# Side-chain chemistry at a minibinder interface with RecF

This site on the bacterial DNA replication and repair protein RecF posed a mixed chemical problem. Its helices presented arginines and a glutamine beside a tryptophan, and an adjoining loop carried a histidine and an aspartate. A binder had to cover nonpolar surface while accommodating the charged and polar groups around it.

Target sequence: MRVDWLVLGDFRSYHSLDWKPEPGVNILVGPNGAGKTNLLEAVSYLATLRSFRRAPDEALIADDTDAAIIRAGISSDDRERLIEIEIPVKGARRTQVDKQRLRRTSDLLGVLRVVAFLPEDLDLIKRGPAYRRDLLDEIAIQLWPAAYVDQAEFDRALRQRNAFLKSGHRDGTTLDVWDARVAQAGGKVALRRARVVEGMEPLLGDAYREISSSDATTGISYQSSWPSERFVGGSAAEFTDGMLSALRETRGTDYERRVTTTGPQRDEPVLELDGHDARVHGSQGEQRTMALAIKLAAHRLIAEATDSPPVLLLDDVFSELDPKRSSALAGALPGDTQTLVTSARPDEVPVVGVVWSVDGGLLRE

Starting binder, 74 residues: MSKVLEELDEANGKQLLRLFLQYYVDFIDDNPDGDPPVEREVDLAQQTLIQINSAVEAGDDDRVREIIREFFAR

This is the structural model for those sequences.
């Protein structure tokens, strides 16, 4: 799939932009603060309905304006699609696909898919487990758009259960309702994470060997705060029943602590190198190689499952790498993928592509 | 018409708590997206549910009715 054109109105630093990226590699160069990351953020927002900087929607709107506009033409499987998003200062987002207003904003998911490499992703291994859970969930949403609704339902049900526990009330009827809802949605979240991990495992090994030129073995597993044997070969109903049982077993503790102490929100994706936890035993260079390998494996997993390679976004990643890893990453990039790369300097990017100068607008070189 | 409003004057506080909880669950099921206007309504209904629980624990059925009436009068 690819972005054929992008139009921005009052989005971040762009009051007006009309850009036609090439199908292959596009290299965006310019000084820091020129708007390079803002372009990638806009493309990512079309695919995910959120800022990859974790900014609220209000932050995407240019100062002293009423709304941000993002419009794009998307090509996928010989089909052309039009995405239009309005982010107003006041009120809900408005989304259209092919000039038809969507009843639910989540119905946009799957029209454009992206995988983003951000500078902070190089620290994926050493960061807390929430960062790795979010990665699995982002992959799951792109594989199965229904996962967006399941995640939203889980987050809502968990928030409601926690608010009730925090109140100090002990009404069993109310908590039974939240237990059922947390288990129903939480079981699906855990199942999807387990399926992502299963699919990622062989692809991670291949990607790590390509970047590192090493015979080291990799592992990815999913550790839970509730018995993990329920993940193997389980159905959604088995995950739901397992989660419900776990919530009932911990109810006394949850009342005492005024918080839900078990469930998918406490689960840990574990990454291993040569049989050892990469977070504890990996060197900084090994951890960074693993982070790159995970992102490449994610791209391959989505491409294989959807038969349509996601657009690849590389935000200032090459400047963070030594020359050997930089060259290895460049050689490992998929050849059939539209790729958008940002850098302060073009000599930092060891990939052949069309160069665009970013300075308040875009100029092809 | 909401079923909790239909029973407002005839049901006791515990029954009204169960009816309001069912209304809230039904609202969530009818609005699966997490859009900001929906999330604000969810948060308000959560706060209301906690207030109803407090009034039920106090045995104050008239306070339960008042809380529910105020919620739907918005």
């Amino acid at each position: 799939m690819r972005v054929d054109w992008l139009v921005l109105g009052d989005f971040r630093s762009y009051h007006s932009l009309d850009w036609k990226p090439e199908p292959g590699v596009n290299i965006l160069v310019g000084p820091n603060g020129a708007g390079k990351t803002n372009l990638l953020e806009a493309v990512s927002y079309l695919a995910t309905l959120r800022s990859f900087r974790r900014a609220p929607d209000e932050a995407l709107i240019a100062d002293d304006t009423d709304a941000a506009i993002i419009r794009a033409g998307i090509s996928s499987d010989d089909r052309e699609r039009l995405i239009e998003i309005e982010i107003p200062v006041k009120g809900a987002r408005r989304t259209q696909v092919d000039k038809q207003r969507l009843r639910r904003t989540s119905d946009l998911l799957g029209v454009l898919r992206v995988v983003a490499f951000l500078p902070e992703d190089l620290d994926l291994i050493k960061r807390g487990p929430a960062y790795r859970r979010d990665l699995l969930d982002e992959i799951a949403i792109q594989l199965w758009p229904a996962a967006y609704v399941d995640q939203a339902e889980f987050d809502r049900a968990l928030r409601q259960r926690n608010a009730f526990l925090k109140s100090g009330h002990r009404d069993g009827t109310t908590l039974d309702v939240w237990d059922a809802r947390v288990a129903q949605a939480g079981g699906k979240v855990a199942l999807r994470r387990a399926r992502v991990v299963e699919g990622m495992e062989p692809l991670l090994g291949d990607a790590y060997r390509e970047i590192s030129s090493s015979d080291a073995t990799t592992g990815i597993s999913y550790q839970s705060s509730w018995p993990s044997e329920r993940f193997v070969g389980g159905s959604a109903a088995e995950f739901t029943d397992g989660m419900l049982s776990a919530l009932r077993e911990t109810r006394g503790t949850d009342y005492e602590r005024r918080v839900t102490t078990t469930g998918p929100q406490r689960d840990e994706p574990v990454l291993e190198l040569d049989g050892h936890d990469a977070r504890v035993h990996g060197s900084q260079g090994e951890q960074r190689t693993m982070a790159l390998a995970i992102k490449l494996a994610a791209h391959r997993l989505i491409a294989e499952a959807t038969d349509s390679p996601p657009v690849l976004l590389l935000d200032d990643v090459f400047s963070e790498l030594d020359p050997k890893r930089s060259s290895a990453l460049a050689g490992a990039l998929p050849g059939d993928t539209q790729t958008l790369v940002t850098s302060a300097r073009p000599d930092e990017v060891p990939v052949v592509g069309v160069v665009w100068s970013v300075d308040g607008g875009l100029l092809r070189e | 018409m909401s079923k909790v409003l239909e029973e407002l004057d005839e049901a006791n506080g515990k029954q009204l708590l169960r009816l309001f909880l069912q209304y809230y669950v039904d609202f969530i099921d009818d609005n699966p997206d997490g859009d900001p206007p929906v999330e604000r309504e969810v948060d308000l209904a959560q706060q209301t549910l906690i207030q109803i629980n407090s009034a039920v624990e106090a045995g104050d059925d008239d306070r339960v009715r008042e809380i529910i009436r105020e919620f739907f009068a918005r």

All structures and binding changes came from a computed assessment of each variant's interface, and none was measured. Each trial applied one or more swaps to the parent, the best design up to that point, and was compared with it.

## The second helix

Under Lys14→Arg, in the binder's second helix, predicted binding to the target was better. Neither side chain held a steady contact with RecF in this comparison, so the contacts did not explain the gain. Arg14 was carried forward.

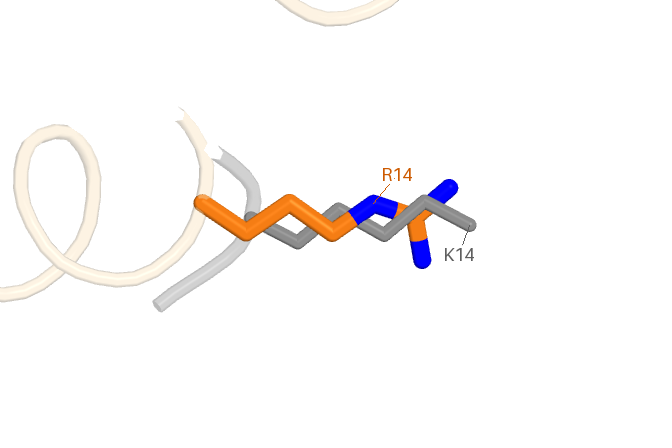
Lys14→Arg is shown with the old side chain in gray and the new one in orange; target residues, blue in the close-ups, were too distant to be drawn here. Only one of the repeated predictions is pictured each time, with dashes for its possible hydrogen bonds; the discussion ignores those that don't recur across predictions.

According to the structural model, Tyr24→Gln greatly increased binding. The tyrosine had hydrogen-bonded to target Gln160 and packed against it and Trp178, whereas the glutamine only grazed them. Elsewhere, binder Val42 gained packing on target Gln160 and binder Asp43 on target Arg159, although binder Gln46 lost target Ala163. Removing the bulky ring may have let the binder's third helix settle more favorably. Gln24 was kept.

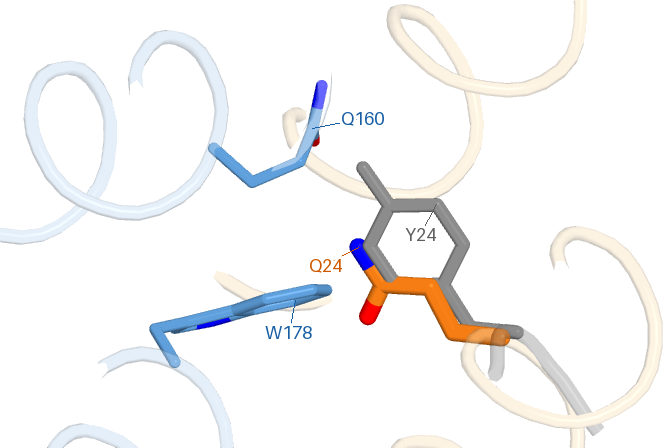
Tyr24→Gln is shown with target Gln160 and Trp178.

## The paired helices

When introduced into the binder's third helix, Leu49→Lys had no appreciable effect on predicted binding. The leucine had only brushed target Thr174, while the lysine hydrogen-bonded to it and formed a salt bridge with target Asp171. Binder Leu21, however, lost its packing on target Trp178. That loss, or the cost of drawing a charge out of water, may have offset the new bonds. Leu49 stayed.

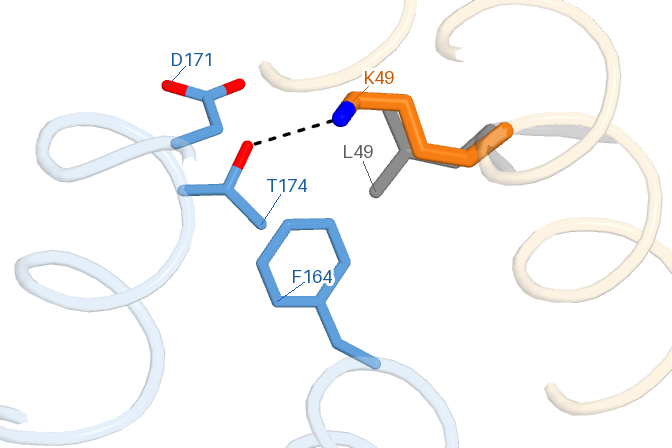
Leu49→Lys is shown with target Phe164, Asp171 and Thr174.

There was reason to expect that Gln24→Ser, in the second helix, made binding much weaker. The glutamine had touched target Gln160 and Trp178 only lightly, yet the serine variant could not be placed on the target with confidence. Since glutamine outperformed both tyrosine and serine, the position appeared to suit an intermediate size, with enough reach to meet the target but no ring to crowd it. Gln24 was retained.

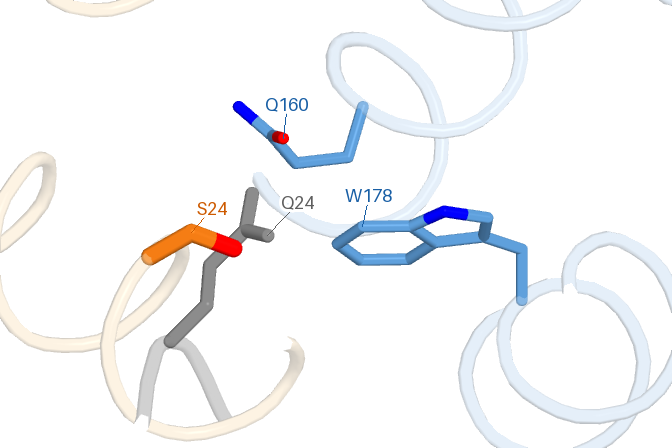
Gln24→Ser is shown with target Gln160 and Trp178.

Asn53→His in the binder's third helix was expected to raise affinity. The asparagine had rested against target His169 alone. The histidine kept that contact, extended to target Phe164, Asp171 and Thr174, and hydrogen-bonded to Thr174. Its flat, polar ring plausibly suited a patch that mixed aromatic and hydrogen-bonding groups. Among other shifts, binder Ile50 gained packing on target Ala163, and binder Ile28 lost target Trp178. His53 was carried forward.

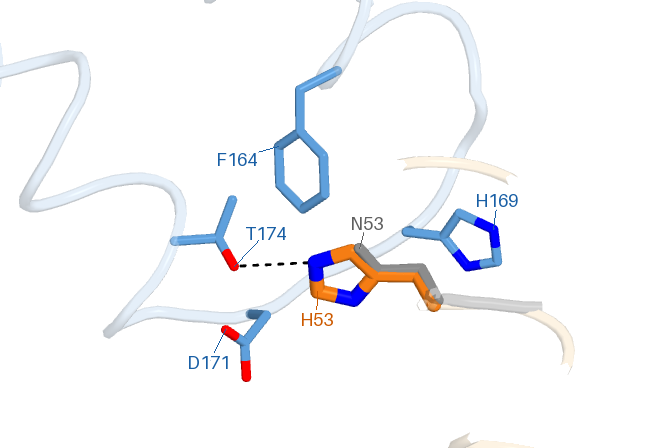
Asn53→His is shown with target Phe164, His169, Asp171 and Thr174.

Gln46→Phe, in the same helix, was predicted to be highly unfavorable for binding. The glutamine had hydrogen-bonded to the backbone of target Gln160 while lying against that residue and Trp178. With phenylalanine, no reliable bound arrangement emerged. A phenyl ring cannot replace that hydrogen bond, and it may also have been too large for the space. The swap was discarded.

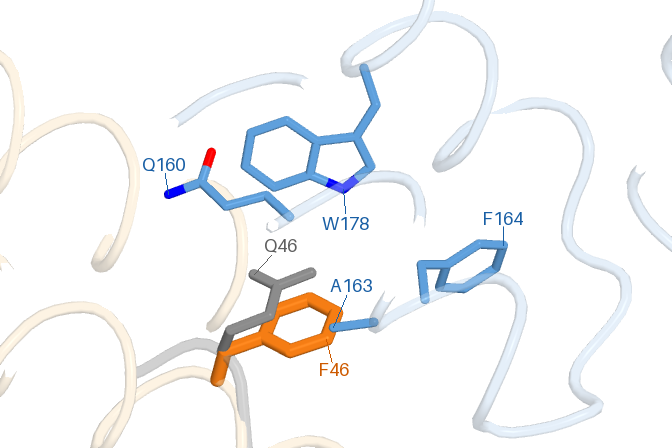
Gln46→Phe is shown with target Gln160, Ala163, Phe164 and Trp178.

## The connecting loop and its flanks

Under Ile28→Met and Gly34→Pro together, modelled binding was better. Near the end of the second helix, the isoleucine had packed only on target Arg156, whereas the longer, unbranched methionine also reached target Gln160, Trp178 and Arg181. In the loop, the glycine had skimmed target Arg156, while the proline lay against target Tyr148 and Ala152. The backbone of binder Asn31 also gained a hydrogen bond to target Arg156.

Broader packing and a stiffer loop could both have contributed, but neither swap was tested alone, so the credit could not be divided. Both entered the parent.

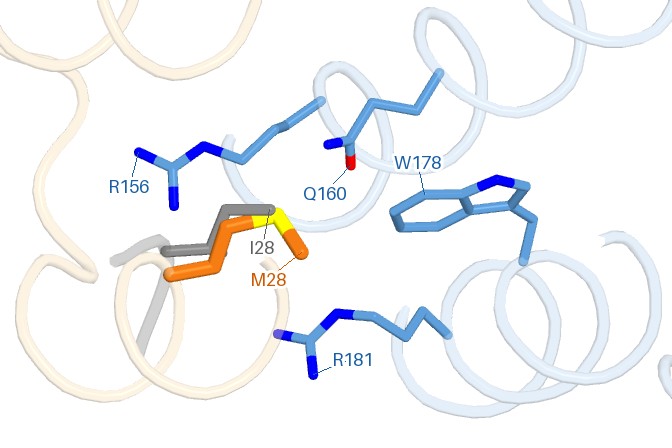
Ile28→Met is shown with target Arg156, Gln160, Trp178 and Arg181.

According to the structural model, Glu39→Tyr, early in the third helix, decreased binding. The glutamate had formed salt bridges with target Arg156 and Arg159. The tyrosine lay against the same arginines but offered no negative charge, which suggested that charge pairing mattered more here than contact alone. Binder Met28 also lost target Arg181, and binder Pro37 lost target Ala92. Glu39 stayed.

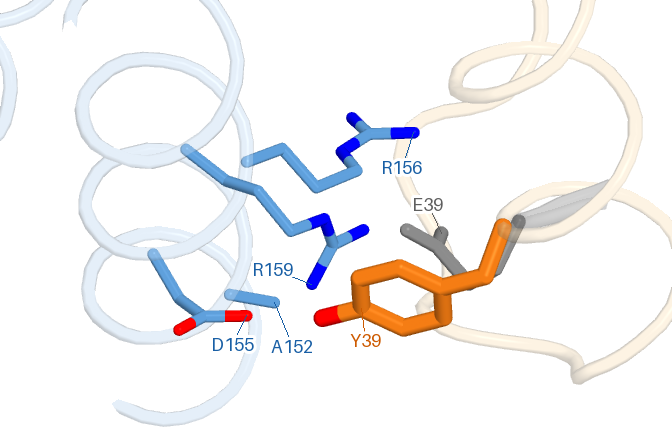
Glu39→Tyr is shown with target Ala152, Asp155, Arg156 and Arg159.

When introduced about a turn further along, Val42→Pro severely impaired predicted binding. The valine had packed against target Arg156 and Gln160, but the proline made no lasting contact. In the binder's loop, Asp33 lost its hydrogen bonds to the backbone of target Thr105 and Ser106, and Pro34 left target Tyr148. Proline lacks the backbone hydrogen that a helix uses for bonding, so it probably distorted this segment and shifted the loop. The swap was rejected.

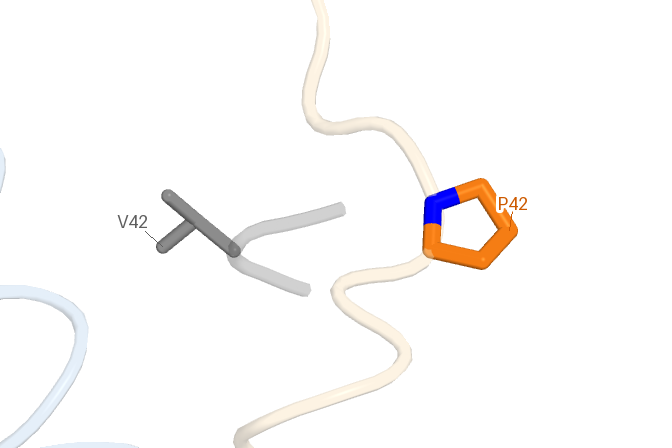
Val42→Pro is shown with the old binder laid onto the new pose and no target residue near enough to be drawn.

## The surface from target His169 to Arg181

There was reason to expect that Val25→Leu and Leu49→Phe, in the second and third helices respectively, together made binding neither stronger nor weaker. The valine had only grazed target Val177 and Arg181, while the leucine packed on both and on Trp178. At binder position 49, the phenylalanine exchanged the parent's contact with target Trp178 for Phe164 and Thr174. Meanwhile, binder Leu21, Gln24 and Met28 lost packing on target Thr174, Trp178 and Gln160, respectively. The larger side chains may have simply redistributed contact, and neither was kept.

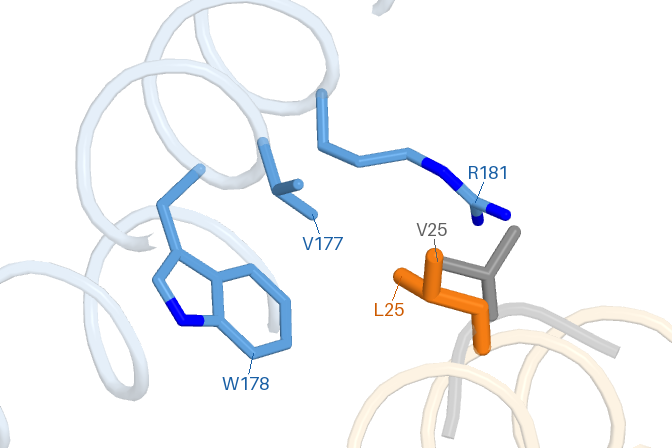
Val25→Leu is shown with target Val177, Trp178 and Arg181.

Glu57→Gln, late in the binder's third helix, was expected to leave affinity intact. The glutamine preserved the hydrogen bond to target His169, though not the glutamate's packing against it. A negative charge therefore seemed unnecessary here. The parent kept Glu57.

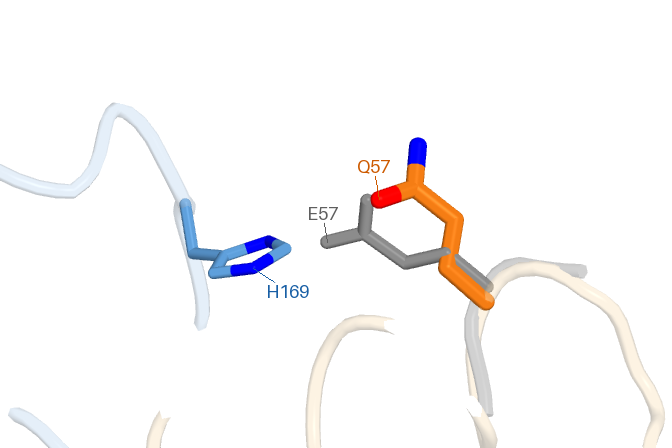
Glu57→Gln is shown with target His169.

Arg18→Pro, in the second helix, was computed to be neutral for binding. The arginine had made only glancing contact with target Thr173, and the proline had no steady partner. The parent's salt bridge between binder Arg14 and target Asp171 disappeared, as did the packing of binder Leu21 on target Val177. The contacts did not explain why these losses, or a proline in this helix, were tolerated. Arg18 stayed.

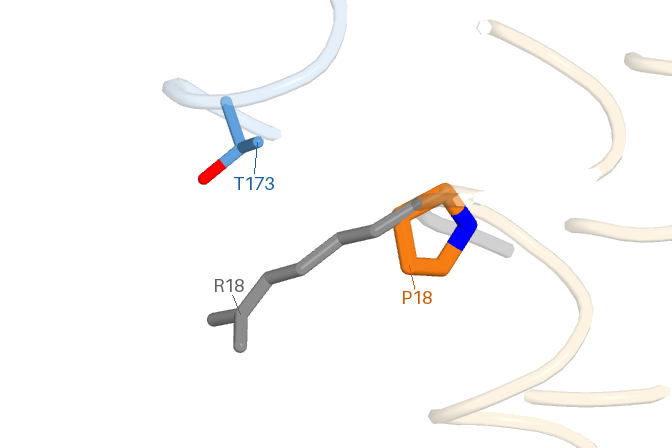
Arg18→Pro is shown with target Thr173.

Under Ser54→Ala, in the third helix, predicted binding was essentially unaffected. Removing the hydroxyl eliminated a hydrogen bond to target His169, which the alanine merely brushed. That bond probably contributed little, perhaps because water could take its place. The parent was unchanged.

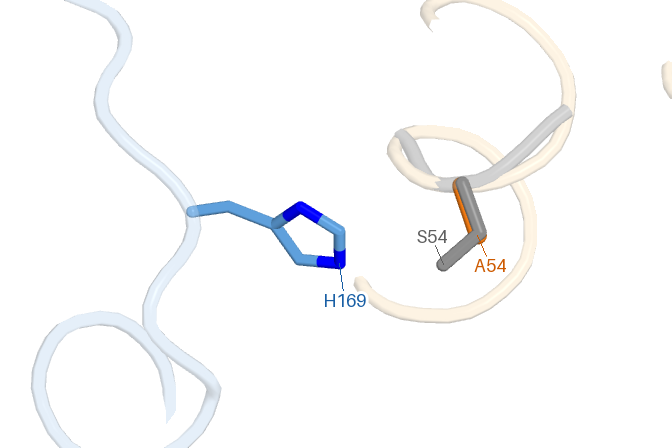
Ser54→Ala is shown with target His169.

According to the structural model, Leu21→Ile, in the second helix, left binding about the same. The leucine had covered target Thr174, Val177 and Trp178, and the isoleucine kept all but Trp178. Binder Pro32 and Asp33 gained packing on target Arg104 and Ser106, respectively. Either branched nonpolar side chain appeared adequate for this patch, and Leu21 was retained.

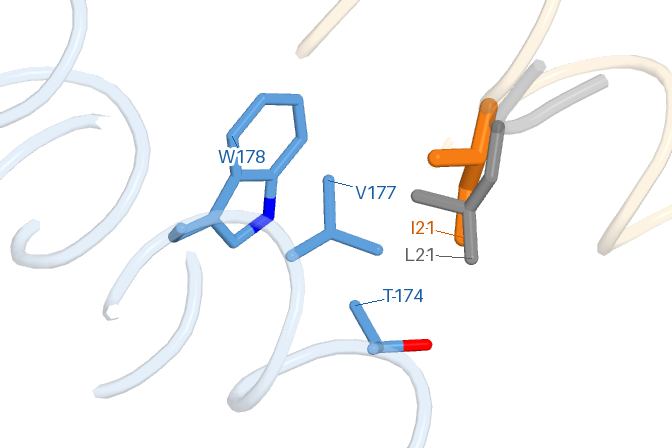
Leu21→Ile is shown with target Thr174, Val177 and Trp178.

When introduced near the end of the second helix, Asp29→Glu had no clear effect on modelled binding. Both acids formed a salt bridge with target Arg181, whose flexible side chain could presumably accommodate the extra methylene. Binder Val42 lost its packing on target Gln160 without evident cost. Asp29 stayed.

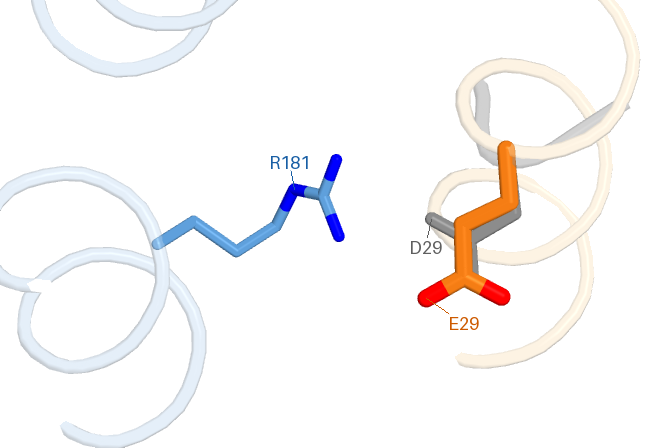
Asp29→Glu is shown with target Arg181.

## The interface as a whole

The best design combined Lys14→Arg, Tyr24→Gln, Ile28→Met, Gly34→Pro and Asn53→His. Its predicted binding was far better than that of the starting binder, and its interface was modelled with confidence.

Final sequence: MSKVLEELDEANGRQLLRLFLQYQVDFMDDNPDPDPPVEREVDLAQQTLIQIHSAVEAGDDDRVREIIREFFAR

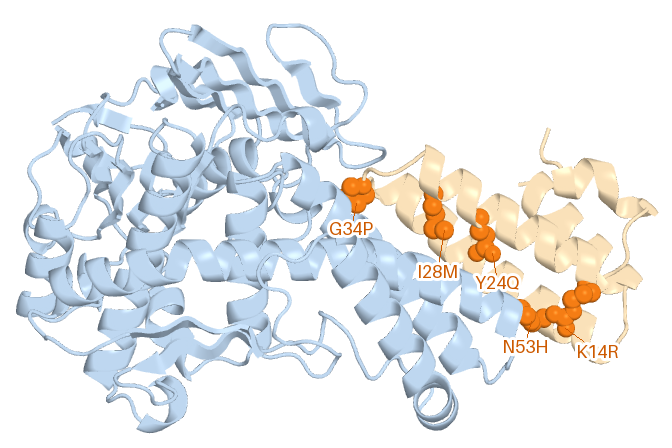
The final complex is shown with the target in pale blue, the binder in pale orange and the side chains that differ from the start as orange spheres.

Around target Gln160 and Trp178, the predictions favored medium-sized polar side chains on the binder: glutamine at position 24, and glutamine at 46 to bond with the target backbone. Nonpolar binder residues Leu21, Met28, Val42 and Leu49 supplied the surrounding packing, with Met28 supported only in combination with Pro34 in the loop. That loop also bonded through Asp33 to target Thr105 and Ser106.

Opposite the target's arginines, the favored design carried acids at binder positions 29, 39 and 43. Either acid served at 29, glutamate outperformed tyrosine at 39, and 43 was not varied. Beside target Phe164 and His169, the predictions preferred histidine's polar ring at binder position 53 but were indifferent to the hydroxyl at 54 and the charge at 57. They also preferred arginine to lysine at binder position 14, for reasons that remained unclear.

The binder changes to avoid, on these predictions, were tyrosine or serine at 24, phenylalanine at 46, tyrosine in place of the acid at 39 and proline at 42. New contacts from positions 25 and 49 came with losses at neighboring residues and brought no predicted gain.